# Substitutions in a minibinder against a DprA winged helix domain

The target is a DprA winged helix domain-containing protein from Chloroflexota.

Target sequence: MPRREWSRPFPEIKAQILRVLQTDTAHSSDTLVQATGLPFEDVISALRMLRHSGELDFEPEWAGEGVMSAAHNVRLREPNPSSQDH

Starting binder: SPSLSLKERILRFLRRILPASSPNAENYYDIIEDAAGKVSKERLIGLAKEILEDAFGGTDEFEEFFRELEEEVAQ

Here is the predicted structure of the unmutated complex.
Amino acid sequence: MPRREWSRPFPEIKAQILRVLQTDTAHSSDTLVQATGLPFEDVISALRMLRHSGELDFEPEWAGEGVMSAAHNVRLREPNPSSQDH
Amino acid sequence: SPSLSLKERILRFLRRILPASSPNAENYYDIIEDAAGKVSKERLIGLAKEILEDAFGGTDEFEEFFRELEEEVAQ
């Protein structure tokens, strides 16, 4: 049974995160939560999705198997078609 | 028609396994829609697995579905 609920539409969450990443160079999941006001779990889930789709990168911190407790050095990936297409 | 794209097969699968009353199941559909056509087929399958990790805490119950998709893409 799924136990996770998003607080709002994903396109809105994505836009808020990407906007913040354009304004500063030193971000983590904690600073993103503070800057966007989004719930921690929305931020964590969105970061994992956006990294997998190639839009951003970060160094994960794991609390256990498959459980990401934080993301560090969150940054936009450079817009390069060959890098983004993989 | 039985001729479905990879995107459509993933969305059909998600609609089947996510509860109809689940708030924000639409977010998972949007994630697939946004990535489709922008990432490789292998990455799209990986993204579907990430969605199941997020929604259910694992992918073990769905292993056969992903095995079938991966075999088709590898051909």

All structures and effects on binding here are computational predictions, not measurements.

## 1. N27->T/S40->P/L47->Y/A55->L

My read on N27->T/S40->P/L47->Y/A55->L is a large loss in predicted affinity. The binder's N27, on helix 2, packs against target W6, P9 and F10 and hydrogen bonds to the backbone of R8 and F10, which a shorter threonine might struggle to reach. On binder helix 3, L47 rests on target M49 and H52 and A55 grazes the target's N-terminus, while loop residue S40 has no steady partner. The mutant cannot be placed reliably, so I can't single out a substitution. The starting design remains the running best.

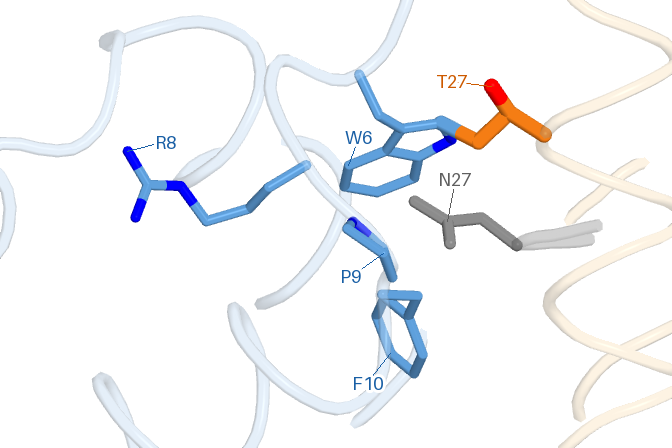
N27->T with target W6, R8, P9 and F10, showing the old side chain in gray, the new one in orange and target residues in blue. Dashes in these pictures mark polar contacts in a single prediction; a bond that most other predictions lack is treated as absent in the text.

## 2. G46->A/E53->L/G58->P

With G46->A/E53->L/G58->P, the binder's predicted affinity rises. The direct changes are modest: A46 skims target H52 as the glycine did, L53 now brushes target R48, and P58 stays out of contact. The binder's E50 also picks up packing against target H52. Alanine and leucine suit a helix and proline restricts a loop, so the set may steady helix 3 and the turn beyond it. All three carry forward into the new running best.

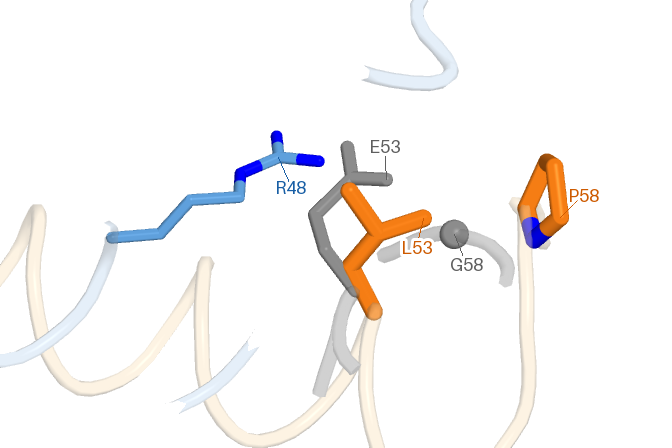
E53->L and G58->P, with target R48.

## 3. N24->M/D34->Q/D54->Y/F56->D

N24->M/D34->Q/D54->Y/F56->D yields a binder expected to grip far less firmly than the running best. Binder N24 hydrogen bonds to the backbone of target R4 and W6, D34 and D54 form salt bridges with target K14 and R4 respectively, and F56 only grazes target R3. Neutral glutamine and tyrosine cannot preserve those charge pairs. That is a plausible cost, but with no trustworthy pose it remains a guess, and the set is dropped.

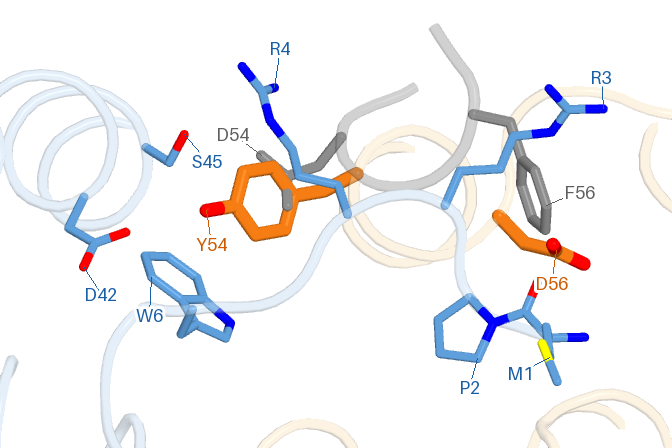
D54->Y and F56->D, with target M1, P2, R3, R4, W6, D42 and S45.

## 4. S3->G

I read S3->G as probably making no real difference to predicted affinity. This position lies in the binder's N-terminal loop, and neither serine nor glycine holds a contact with the target. Extra flexibility here seems immaterial, and the running best keeps S3.

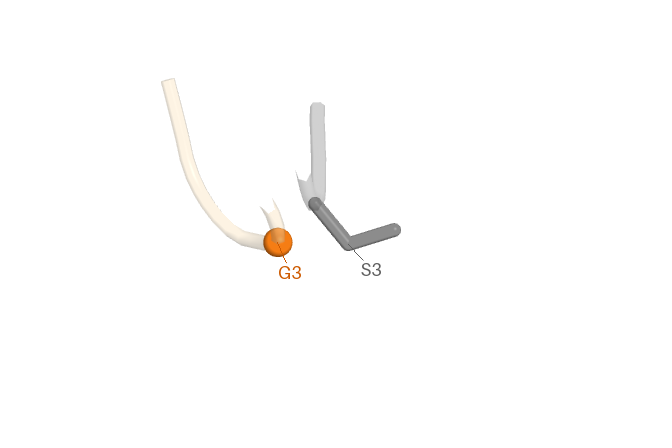
S3->G, with no target residue close enough to draw.

## 5. D54->E

When the binder takes D54->E, its computed affinity falls sharply. The aspartate on helix 3 forms a salt bridge with target R4, hydrogen bonds to S45 and packs against M49. Glutamate retains the S45 and M49 contacts but merely packs against R4. Since the charge is unchanged, I infer that the extra methylene puts the carboxylate in a poorer position. D54 stays.

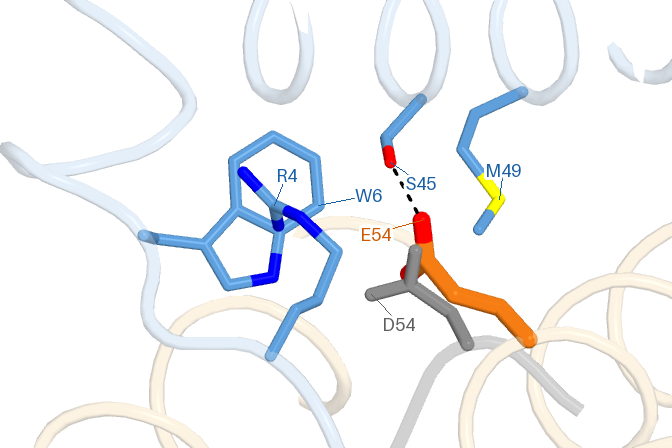
D54->E, with target R4, W6, S45 and M49.

## 6. G57->W

G57->W gives a binder predicted to hold the target much more weakly than the running best. The loop glycine only skims target R3, whereas tryptophan packs against it, and binder L53 gains a backbone hydrogen bond to the same arginine. These added contacts don't explain the loss. Perhaps the turn after helix 3 needs glycine's conformational freedom. The substitution is discarded.

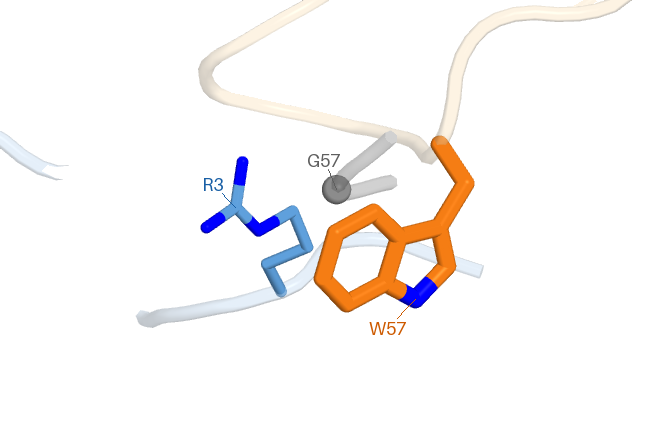
G57->W, with target R3.

## 7. D34->E

For D34->E, my read is an essentially unchanged predicted affinity. Either acid, projecting from binder helix 2, makes the salt bridge with target K14 and sits near the like charge of target E55. A flexible lysine partner can presumably accommodate the extra length, so the same swap has quite different consequences at binder positions 34 and 54. The running best retains D34.

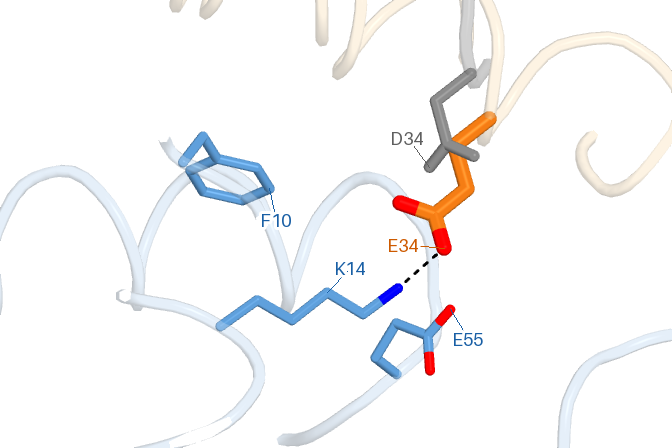
D34->E, with target F10, K14 and E55.

## 8. F65->L

F65->L modifies the binder's helix 4, and modelled affinity goes up. Neither side chain has a steady contact with the target. The gains appear elsewhere: binder F56 packs against target P2, and binder E61 hydrogen bonds to the backbone of target M1. I suspect that the smaller hydrophobe lets the binder's helices settle differently beside the target's N-terminus. This mutant becomes the running best.

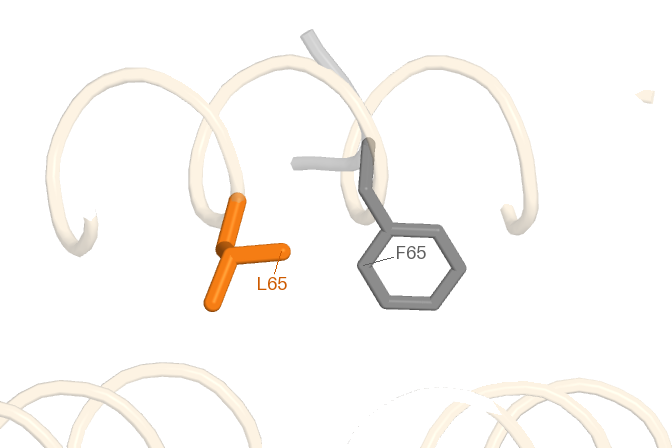
F65->L, with the old binder laid onto the new pose and no target residue near enough to draw.

## 9. N27->W/I31->V/G37->H

N27->W/I31->V/G37->H produces a binder with a far looser predicted grip than the running best. Tryptophan keeps the packing against target W6, P9 and F10 and reaches M49, but gives up the asparagine's hydrogen bonds to the target backbone. Binder I31 touches target W6, F10 and M49, while valine retains only M49. H37 loses the glycine's glancing contact with target D85.

Binder P19 also leaves target P2, and binder Y28 loses its hydrogen bond to target W6. The missing bonds at position 27 are my first suspect, though this mutant doesn't isolate them. Nothing is kept.

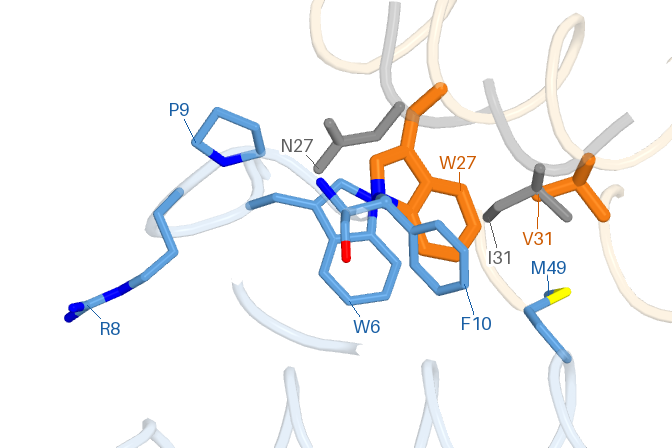
N27->W and I31->V, with target W6, R8, P9, F10 and M49.

## 10. L18->P/R43->A/L47->F/I51->L

I read L18->P/R43->A/L47->F/I51->L as a steep drop in expected affinity. Binder L18 is a loop residue that just reaches target P2. The others line helix 3, where R43 hydrogen bonds to the backbone of target H52, L47 packs against M49 and H52, and I51 against M49. Alanine cannot supply that side-chain bond, and the reshaped hydrophobes may fit poorly around the methionine. No dependable pose emerges to test either idea, and the running best stands.

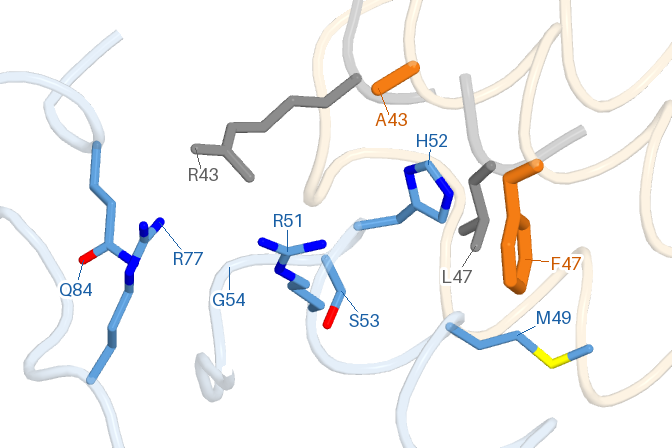
R43->A and L47->F, with target M49, R51, H52, S53, G54, R77 and Q84.

## 11. S22->A/I31->A/I51->V

With S22->A/I31->A/I51->V, predicted affinity falls a long way. Binder A31 keeps target F10 but loses W6 and M49, V51 only grazes M49, and loop residue A22 brushes target P2 where serine had no steady contact. Binder Y28 now packs against target M49, and binder A35 against target S53.

Against those gains, binder P19 loses target P2, and the hydrogen bonds from binder N27 to the target's R8 backbone and from Y28 to target W6 disappear. The interface seems to rearrange at a net cost, and the mutant is set aside.

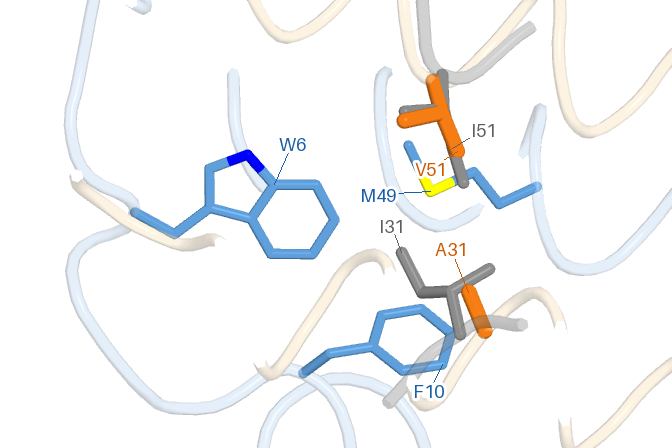
I31->A and I51->V, with target W6, F10 and M49.

## 12. N24->G/I31->A/I51->V/F66->K

N24->G/I31->A/I51->V/F66->K yields a binder predicted to grip more firmly than the running best. G24 gives up the asparagine's contacts with target E5 and W6 but makes a backbone-to-backbone hydrogen bond with R4, while binder P23 gains packing against target R3 and E5. A31 again retains only target F10, V51 packs against M49, and binder Y28 gains contact with that methionine. Position 66, on helix 4, stays off the interface.

Binder P19 loses target P2, Y28 loses its hydrogen bond to target W6, and E50 leaves target M49, but N27 keeps its bonds. Mutant 11 shares I31->A/I51->V, so the difference lies in adding N24->G/F66->K and leaving S22 alone. Glycine may let the loop lie better along the target backbone, although I can't separate that from the other differences. All four substitutions enter the running best.

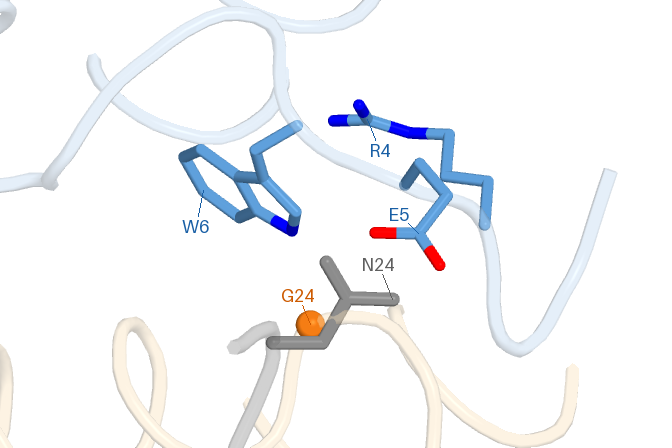
N24->G, with target R4, E5 and W6.

## 13. N27->S/A31->L/K38->T/A55->M

My read on N27->S/A31->L/K38->T/A55->M is a heavy loss of computed affinity. Serine shortens the binder side chain that bonds to the backbone of target R8 and F10, and leucine restores bulk beside F10. Binder A55, whose backbone now pairs with that of target R3, also grows. K38->T removes a positive charge near target K14, which ought to be harmless. The pose is too uncertain to apportion the loss, and none of these is retained.

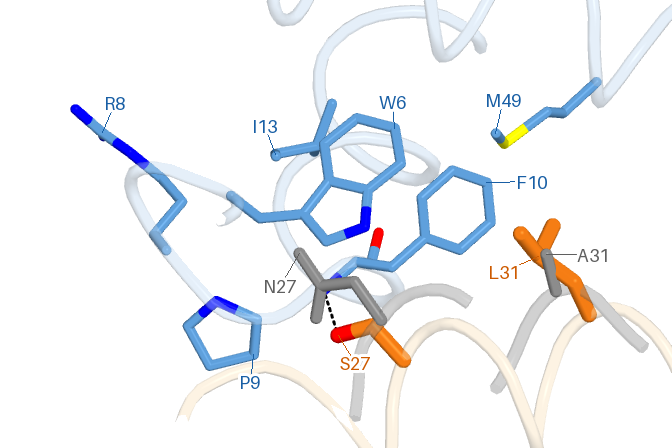
N27->S and A31->L, with target W6, R8, P9, F10, I13 and M49.

## 14. N27->L

With N27->L alone, the binder's expected affinity drops steeply. No convincing pose is found, but this time the position is isolated. Leucine is close to asparagine in size and shape, yet its side chain cannot hydrogen bond to the backbone of target R8 and F10. I infer that the site needs a precisely placed amide, which also fits the losses in the mutants carrying threonine, tryptophan or serine. N27 stays.

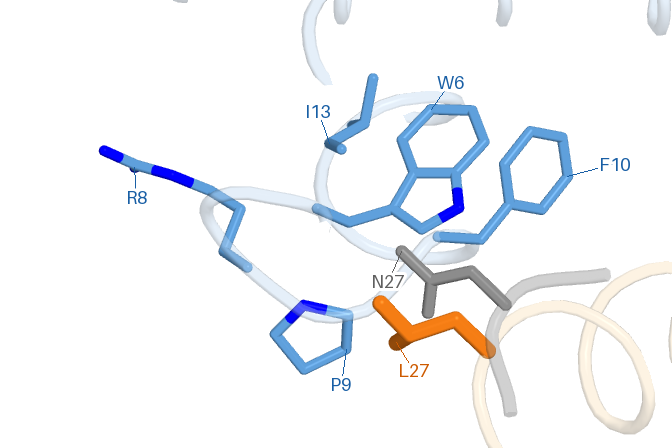
N27->L, with target W6, R8, P9, F10 and I13.

## 15. Y28->A/D34->T/L47->I/F56->I

Y28->A/D34->T/L47->I/F56->I leaves the binder with a much weaker modelled hold than the running best. Alanine removes the binder ring lying against target W6 and M49, and threonine removes the charge that pairs with target K14. Isoleucine changes the branching of binder L47, which meets target M49 and H52, and replaces F56, now barely in reach of target P2. Lost packing and charge pairing could both matter, but the mutant has no reliable placement and is dropped.

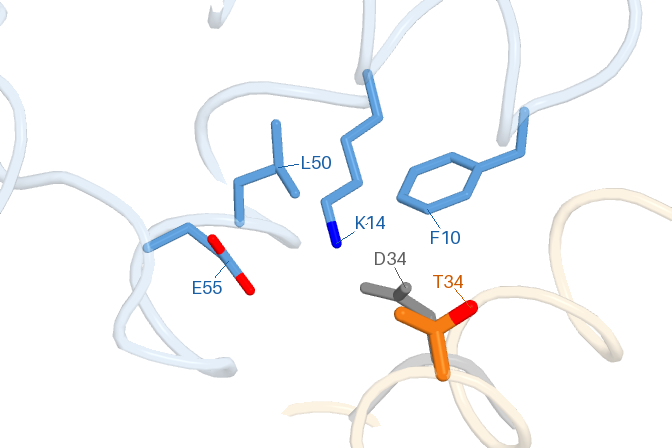
D34->T, laid onto the earlier design's pose, with target F10, K14, L50 and E55.

## 16. D54->W

I read D54->W as a large loss in predicted affinity. In the running best, the binder's aspartate hydrogen bonds to target S45 and packs against M49, though it no longer pairs with R4. The tryptophan mutant has no credible pose. Taken with the glutamate result, this suggests a site that needs a short polar side chain, with more at stake than a salt bridge. D54 is retained.

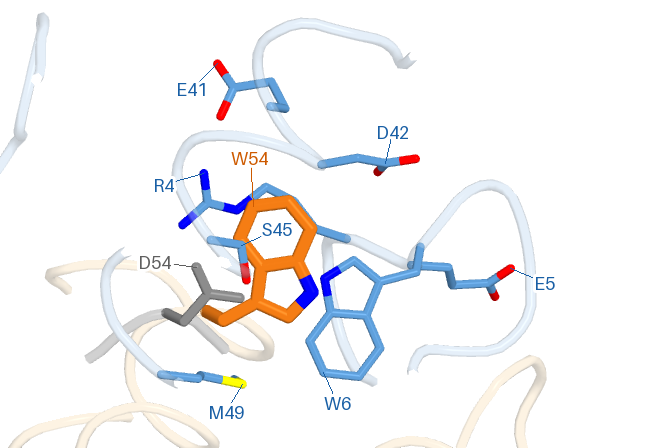
D54->W, with target R4, E5, W6, E41, D42, S45 and M49.

## 17. D30->A

With D30->A, the binder's predicted affinity holds about steady. The aspartate on helix 2 packs against target F10 and P11, and alanine keeps only F10. The carboxylate has no hydrogen bond or salt bridge to the target, which probably explains why it is dispensable. The running best is unchanged.

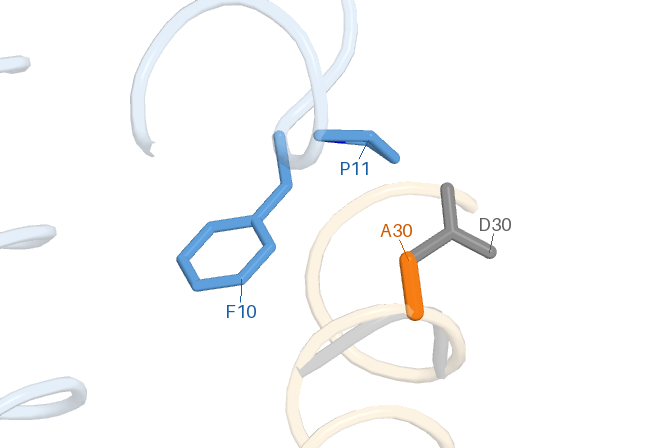
D30->A, with target F10 and P11.

## What this target wants from a binder

The best design overall is mutant 12, carrying N24->G/I31->A/G46->A/I51->V/E53->L/G58->P/F65->L/F66->K. Its interface is modelled with confidence, and its predicted binding is far better than that of the starting design.

Final binder: SPSLSLKERILRFLRRILPASSPGAENYYDAIEDAAGKVSKERLIALAKEVLLDAFGPTDEFEELKRELEEEVAQ

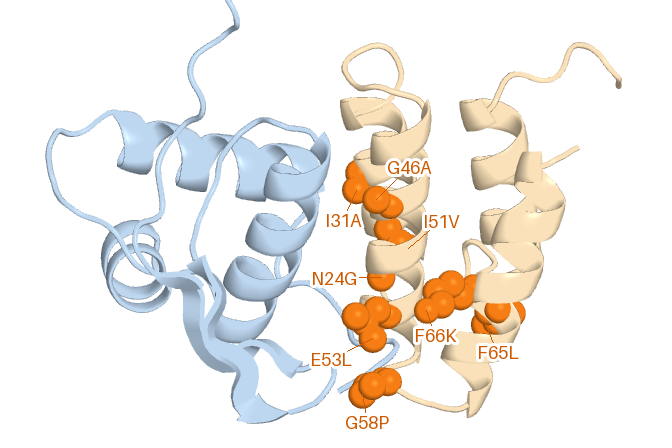
The final complex, with the target in pale blue, the binder in pale orange and side chains that differ from the start as orange spheres.

The predictions most clearly favor two short polar side chains on the binder: asparagine at 27, bonding to the backbone of target R8 and F10, and aspartate at 54, bonding to target S45. Between them, binder Y28, A31, L47 and V51 offer an aromatic ring and modest aliphatic groups to target W6, F10, M49 and H52. The smaller residues at 31 and 51 are favored only in the company of G24 and K66.

Around that patch, either acid serves at binder position 34 opposite target K14. The final model also pairs binder E50 with target R48, and binder R43 with the backbone of target R51 and H52, although neither is tested alone. Binder P23, G24 and A55 engage the target's N-terminal loop, partly backbone to backbone. Away from the interface, leucine is preferred to phenylalanine at binder position 65.

The predictions argue against replacing the binder's N27, lengthening D54 or putting a bulky ring at G57, even where the larger side chain adds contacts.